# Designing a minibinder against a Flavobacterium HTH gntR-type protein

The target was an HTH gntR-type domain-containing protein from Flavobacterium.

Target sequence: MIKKMTKSVTNIIVNIDNDSSVPKYNQIEQCISNDIINGKIKKGQRIPSITELSNSCSISKDTVGKAYKILRQRNLVFPVFGKGYYVSDNIPVF

Starting minibinder sequence: NLEEEIRILLEKLQPLRQKMWAYIDKYLADNGFDDLDDLNEHLKRRSGGSSKNKEKLKLFEKELQAMQKQYQELYEEYEELIEKYKKSQQ

A model of the two together, with the target as the first chain:
């Protein structure tokens, strides 16, 4: 059944493999970055706050924060005052 | 040509994005916030602050919004060129 979710925060599903040797923050970052690259999360769309994702995935805020720092370092997100993190489309065609 | 124009815009967009984050990081550090979420929660609970703190916040907001506007104008230009490039490859 389709959940009633806000359009600004609701399209990101992060599935963590607790048995993987890949750290949780890398799994989060890779999941979100892949969704951005594949267009599942649209440019200009807001991703969840650190608190929102932490609660929905039952992962510490510190771990989610690490993932979000990687996303910003990769130029995949940009800041909007009072709103949070928004998706940028910076993938070169070359 | 279009490839060169696109490269020039990317060279402008990337540093501006980093500049916005650096400006945010400095504000957070100077004011004792751990991250952008922490700042946003503080803004929701704000029961008032000194007028000096309010003026600092307004300046921060104004400067960040100016950088965001500049970023968005360049990004729209970039998207137009990307669409032209994709059409030229068809």
């Amino acid at each position: 059944m389709i959940k009633k979710m806000t359009k600004s925060v609701t399209n990101i599903i992060v599935n963590i493999d607790n048995d993987s040797s890949v750290p949780k923050y890398n799994q989060i970052e890779q999941c979100i970055s892949n969704d951005i690259i594949n267009g599942k999360i649209k440019k200009g769309q807001r991703i969840p706050s650190i608190t929102e994702l932490s609660n929905s995935c039952s992962i510490s805020k510190d771990t989610v924060g690490k993932a979000y720092k990687i996303l910003r370092q990769r130029n995949l997100v940009f800041p909007v005052f009072g709103k949070g993190y928004y998706v940028s489309d910076n993938i070169p065609v070359f | 040509n279009l490839e060169e124009e696109i490269r020039i815009l990317l060279e402008k967009l990337q540093p501006l994005r980093q500049k916005m984050w650096a400006y945010i990081d400095k504000y957070l550090a100077d004011n004792g916030f751990d991250d952008l979420d922490d700042l946003n929660e503080h803004l929701k609970r704000r029961s008032g602050g000194s007028s000096k703190n309010k003026e600092k916040l307004k300046l921060f907001e104004k400067e960040l919004q100016a950088m965001q506007k500049q970023y968005q104008e360049l990004y729209e230009e970039y998207e137009e060129l990307i669409e032209k490039y994709k059409k030229s490859q068809q």

Every structure and outcome here was a computer prediction, with nothing measured in a lab.

1. The replacement R7E, in the binder's first helix, was predicted to diminish binding. The arginine had only grazed the target's F94, yet with glutamate there the binder could not be placed reliably on the target. So faint a contact did not explain the cost of reversing the charge. The starting sequence remained the working design.

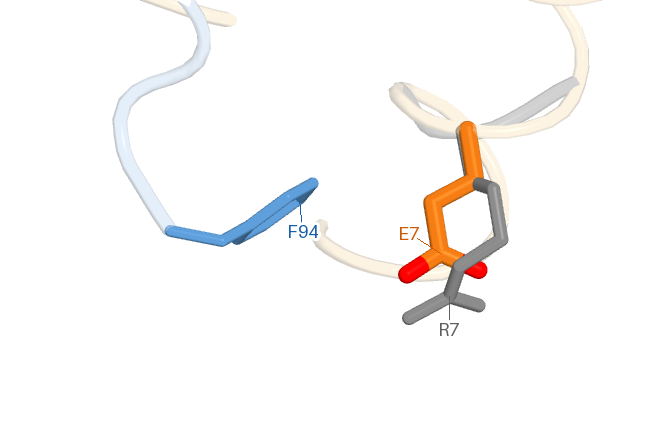
R7E beside the target's F94, with the variant overlaid on the earlier pose, the old side chain in gray, the new one in orange and the target in blue. Here and below, any dashes link polar atoms that lie close in one sampled model; the text follows the consensus of the predictions, so the two can differ.

2. With Q18R, also in the first helix, the design was predicted to bind worse. The glutamine had made a hydrogen bond to the target's N75, whereas the arginine variant gave no trustworthy arrangement of the complex. A neutral amide probably suited that partner better than a longer, positively charged side chain. Q18 stayed.

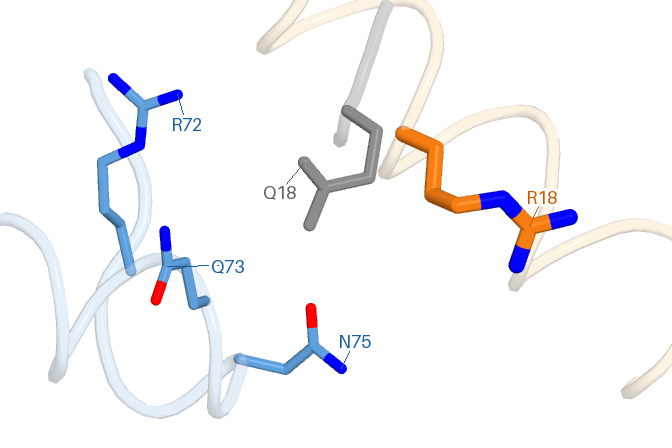
Q18R with the target's R72, Q73 and N75.

3. Y23F, further along the first helix, was predicted to boost binding. The replacement removed the tyrosine's hydroxyl and preserved its aromatic ring. Neither residue touched the target consistently, so the contacts offered no explanation for the gain. F23 became part of the working design.

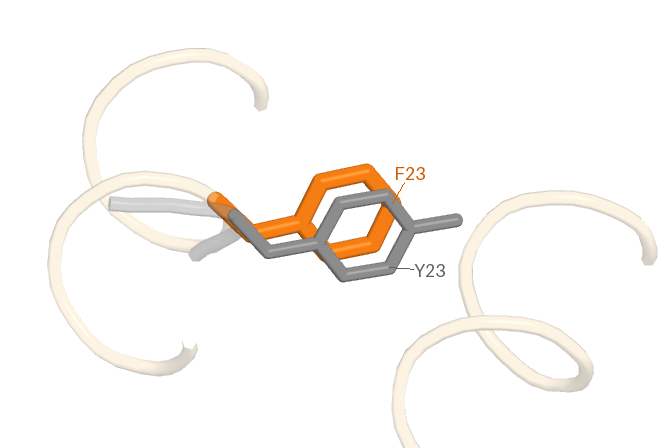
Y23F, with no target residue near enough to be drawn.

4. I6M, near the start of the first helix, was predicted to diminish binding sharply. Methionine rested against the target's F94, as isoleucine had, but other contacts shifted. The binder's L10 reached F94 while its E3 let go, and the binder's R17 and Y71 lost their packing against the target's S88 and F78, respectively. Exchanging a branched side chain for a longer, flexible one may have altered how the binder sat. The working design kept I6.

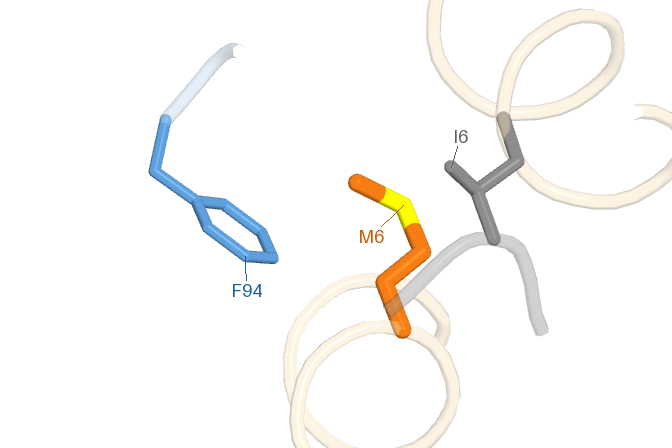
I6M next to the target's F94.

5. R17N, midway along the first helix, gave a design predicted to bind far better. Arginine had hydrogen-bonded to the target's N75 and lain against N75, F78 and S88. Asparagine kept the bond to N75 and the packing on F78, and added a hydrogen bond to the backbone of the target's V77. Elsewhere, the binder's Y75 gained a bond to the target's backbone at D89, while its Q68 lost one at P79. The short amide seems to have had a good reach for the strand carrying V77, where backbone groups offered a polar partner. N17 was carried forward.

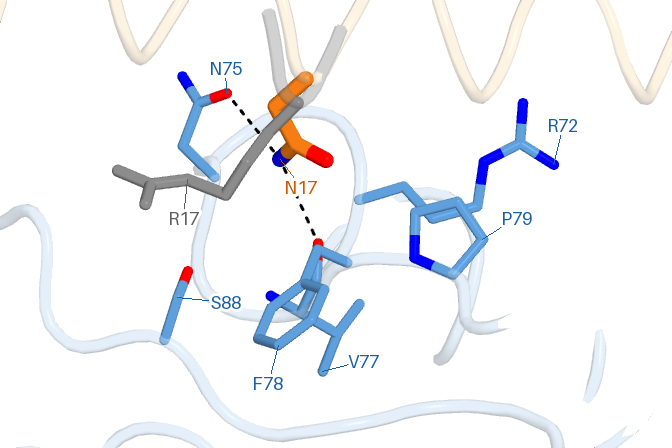
R17N among the target's R72, N75, V77, F78, P79 and S88.

6. In the third helix, E79Q left predicted binding about the same. Glutamate had formed a salt bridge with the target's K43. Glutamine still leaned on that lysine and hydrogen-bonded to both it and the target's D89. The binder's Q68 also regained its bond to the backbone of the target's P79, and the binder's Y78 met the target's N90. These additions may have offset the lost salt bridge. E79 was retained.

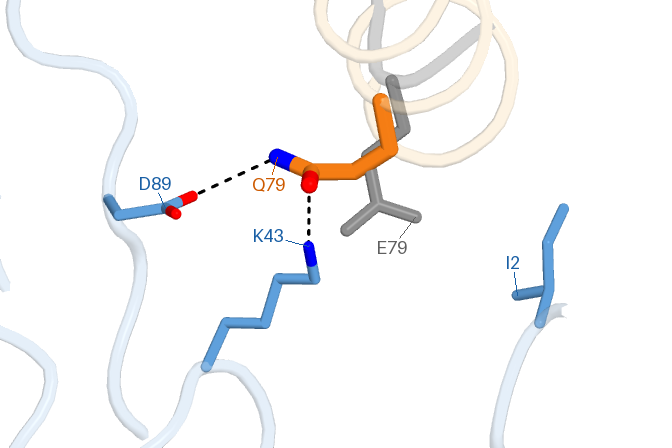
E79Q with the target's I2, K43 and D89.

7. E61K, a charge reversal in the third helix, made no real difference to predicted binding. Both glutamate and lysine lay against the target's F81. That contact probably relied on the hydrocarbon stretch that the two side chains share, leaving the charge at the tip with little influence. The replacement was not adopted.

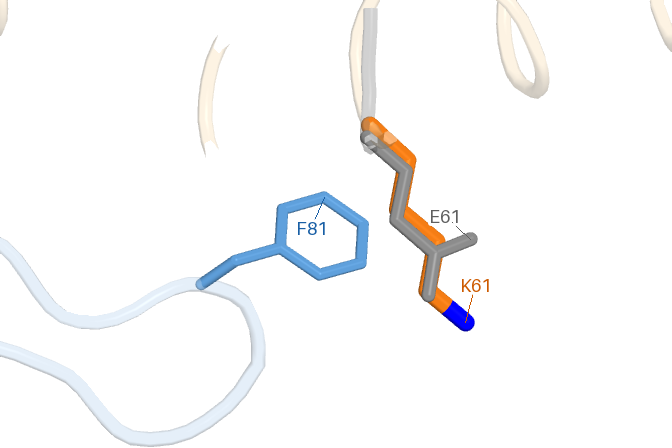
E61K beside the target's F81.

8. Back in the first helix, W21Y was predicted to diminish binding. Tryptophan had nestled among the target's R72, V77, F78, P79 and Y85, with a hydrogen bond to the backbone of V77. Tyrosine preserved all of this and added a bond to the backbone of F78, so the set of partners did not account for the loss. Perhaps its single ring covered this largely nonpolar patch less fully than tryptophan's fused rings. W21 stayed in place.

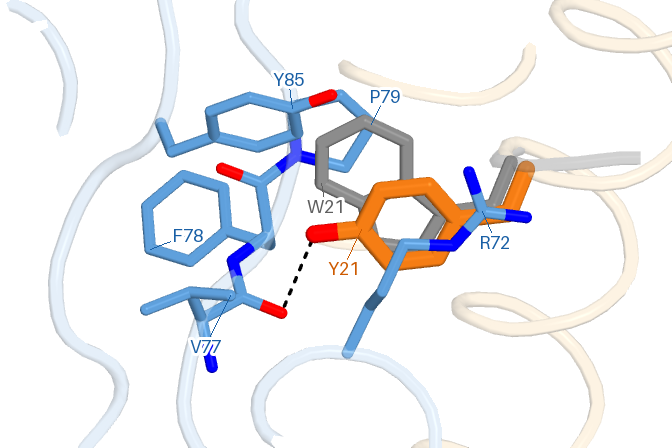
W21Y among the target's R72, V77, F78, P79 and Y85.

9. At the same position, W21D was predicted to make the design bind far worse. In place of tryptophan's broad fit against the target, there was no dependable model of the complex. Aspartate is small, charged and costly to remove from water, and the nearby positive charge of the target's R72 apparently could not compensate. Together with the previous step, this suggested a need for a large aromatic surface. The variant was dropped.

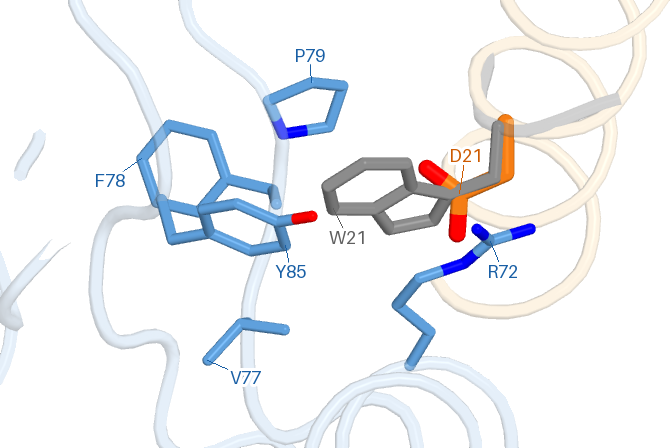
W21D overlaid on the earlier pose, with the target's R72, V77, F78, P79 and Y85.

10. L36F, in the second helix, was predicted to boost binding. Leucine had sat against the target's G84 and Y85, and phenylalanine held on to both while extending to P79 and V80. Glycine has no side chain, which can leave room for a flat ring to approach the backbone. The larger residue likely filled this nonpolar space more completely. F36 joined the working design.

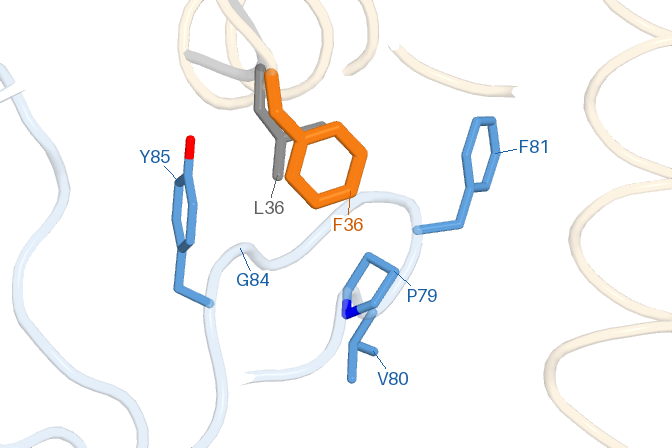
L36F with the target's P79, V80, F81, G84 and Y85.

11. Y85W, near the end of the binder's third helix, was predicted to be roughly neutral for binding. Either ring rested on the target's V93 and F94, and the variant also brought the binder's L57 against the target's F81. Tyrosine apparently supplied as much aromatic surface as the target's tail could use, and it was kept.

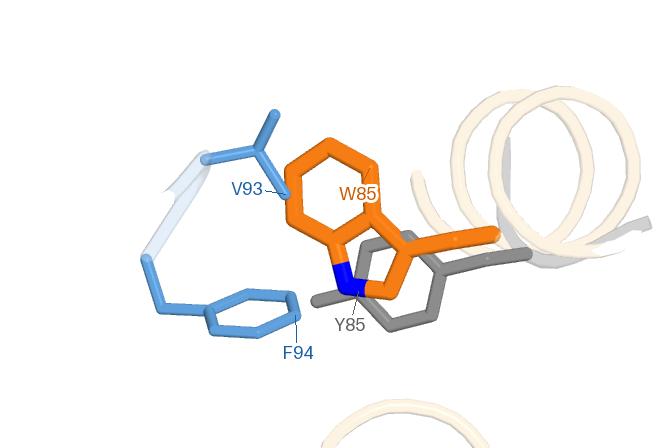
The binder's Y85W replacement beside the target's V93 and F94.

12. With N17D in the first helix, the design was predicted to bind much worse. Asparagine had bonded to the target's N75 and V77 backbone while touching F78, but the aspartate variant could not be positioned with confidence. The two side chains are nearly the same size, yet aspartate is negatively charged and normally cannot donate a hydrogen bond. Shortness alone therefore seemed insufficient here, and a neutral donor probably mattered too. N17 remained.

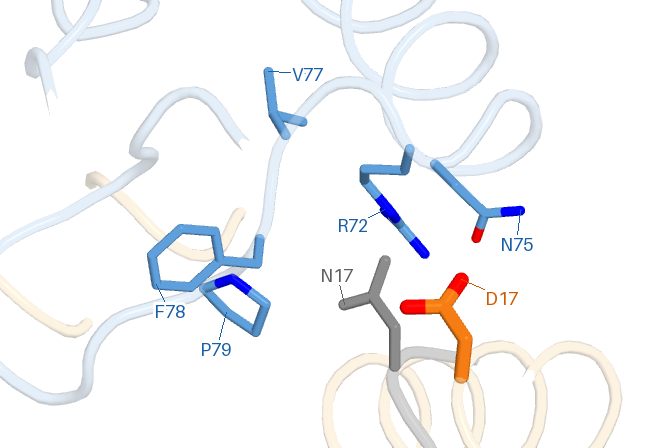
N17D with the target's R72, N75, V77, F78 and P79.

13. R7E, now made in a working design carrying N17, F23 and F36, left predicted binding essentially unchanged. Arginine again only brushed the target's F94, and glutamate made no lasting contact. The same replacement had been harmful in step 1, so the improved interface may have become more tolerant of a change at its edge. The working design retained R7.

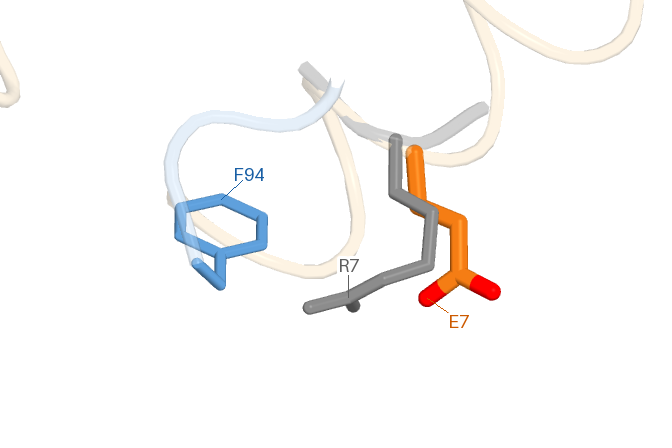
R7E near the target's F94.

14. Y75M, in the third helix, gave a design predicted to bind about as well as before. Tyrosine had touched the target's S88 and hydrogen-bonded to the backbone of D89. Methionine gave up that bond but lay against both K43 and S88. Meanwhile, the binder's Y78 met the target's N90 and bonded to the backbone of I91. The gains and the loss appeared to cancel, and Y75 was kept.

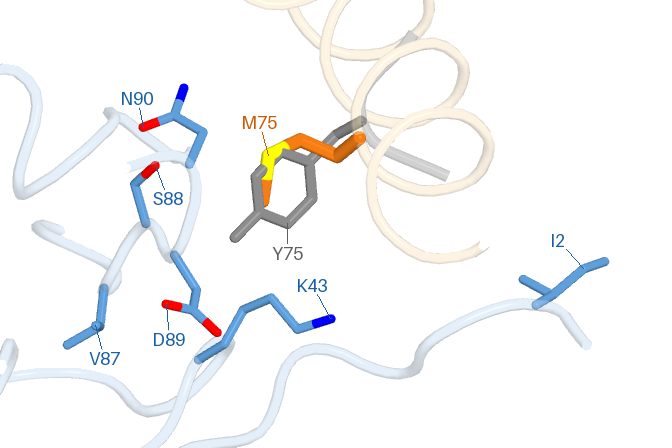
Y75M among the target's I2, K43, V87, S88, D89 and N90.

15. In the second helix, D37W was predicted to diminish binding greatly. Aspartate had tucked against the target's S49 and formed a hydrogen bond with the backbone of I50. Tryptophan touched S49 and G84 but lost that bond. A small carboxylate is well suited to accepting hydrogen bonds from backbone NH groups exposed at the start of a helix, where I50 sat, and a bulky ring presumably could not stand in for it. D37 stayed.

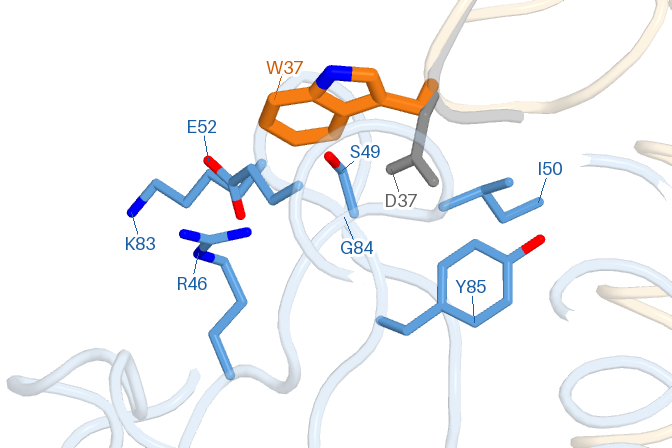
D37W with the target's S49, I50, G84 and their neighbors.

16. Q72L, in the third helix, had little effect on predicted binding. Glutamine had touched the target's I2, while leucine also reached M5 and F78. The binder's Q68 gained a hydrogen bond to the backbone of the target's F81 as well. Why these additions brought no benefit was unclear from the contacts, and the replacement was set aside.

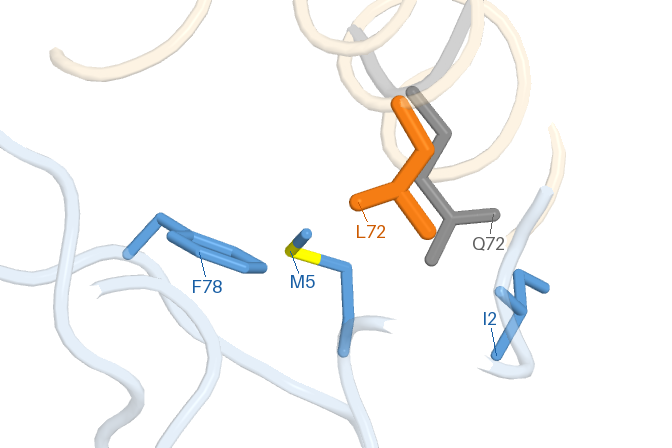
Q72L beside the target's I2, M5 and F78.

17. After K44I, in the second helix, predicted binding stayed about level. Neither lysine nor isoleucine engaged the target in a sustained way, which probably explained why a charged side chain could be exchanged for a nonpolar one so quietly. The working design kept K44.

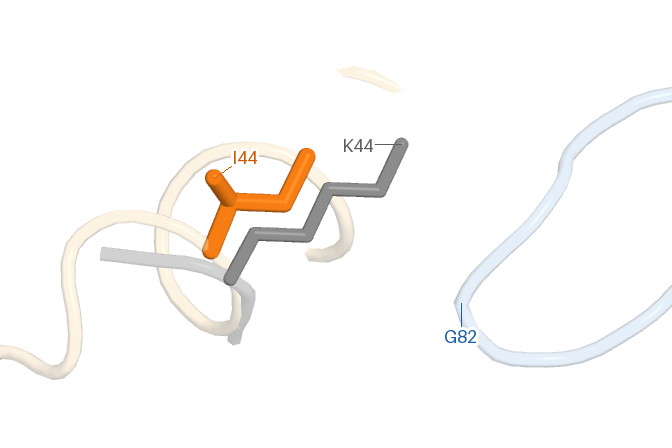
K44I with the target's G82.

18. N40S, also in the second helix, yielded a design predicted to bind worse. Asparagine had pressed against the target's G82 and hydrogen-bonded to its backbone, whereas serine scarcely reached it. Although also polar, serine was probably too short to bridge the gap to this loop. A new bond from the binder's D37 to the backbone of the target's T51 did not make up the difference, so N40 remained.

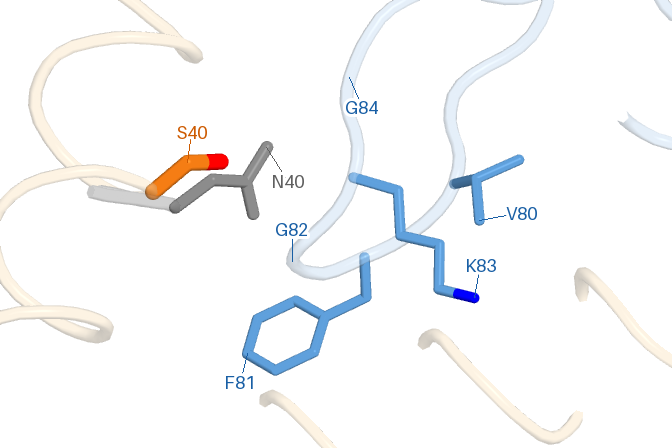
N40S alongside the target's V80, F81, G82, K83 and G84.

19. E76N, in the third helix, was predicted to leave binding much as it was. Glutamate had rested on the target's K3, and asparagine touched I2 instead, while the binder's L57 picked up a contact with the target's F81. Switching partners at the very beginning of the target chain seemed to matter little. The replacement was not carried forward.

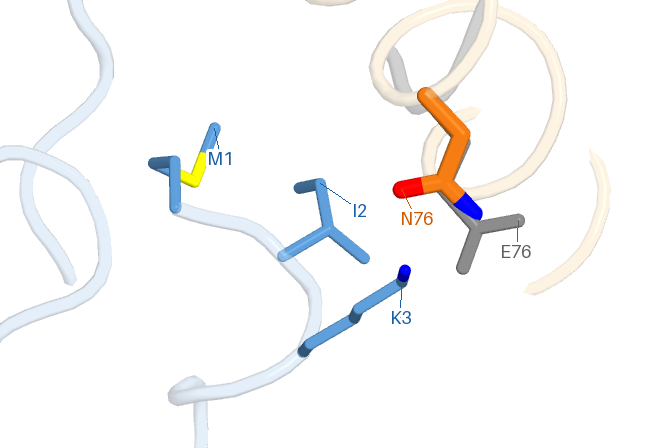
E76N near the target's M1, I2 and K3.

The best design was the one reached in step 10, combining R17N, Y23F and L36F. Its interface was modelled with confidence, and it was predicted to bind far better than the starting design.

Final minibinder sequence: NLEEEIRILLEKLQPLNQKMWAFIDKYLADNGFDDFDDLNEHLKRRSGGSSKNKEKLKLFEKELQAMQKQYQELYEEYEELIEKYKKSQQ

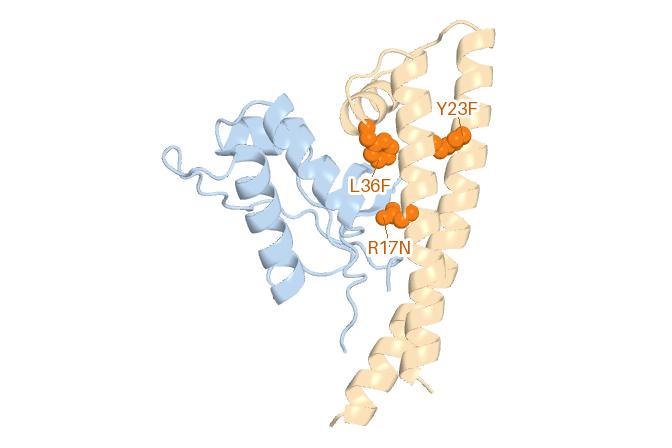
The whole final complex, with the target in pale blue, the binder in pale orange and the side chains that differ from the start as orange spheres.

The predictions favored a binder that covered the target's stretch from V77 to Y85 with well-fitted nonpolar side chains. Tryptophan was preferred at binder position 21 and phenylalanine at 36. Around them, the binder's M20 and I24 met the target's P79, and its L43, F60 and L64 met the target's F81, although these binder positions were never varied. Isoleucine was preferred to methionine at position 6, facing the target's F94, and phenylalanine to tyrosine at 23, without any steady contact.

They also favored polar side chains with the length and chemistry to bond to the target's backbone: asparagine at binder position 17 for V77, aspartate at 37 for I50 and asparagine at 40 for G82. Glutamine was preferred at 18, where it bonded to the target's N75 and the backbone of R72.

The changes to avoid, by these predictions, were a smaller residue at binder position 21 or 40, arginine or aspartate at 17, arginine at 18, a bulky ring at 37 and methionine at 6. The third helix tolerated every replacement tried and rewarded none, even when contacts were added. Predicted binding appeared to depend most on a close aromatic fit and on well-placed hydrogen bonds to the target's backbone.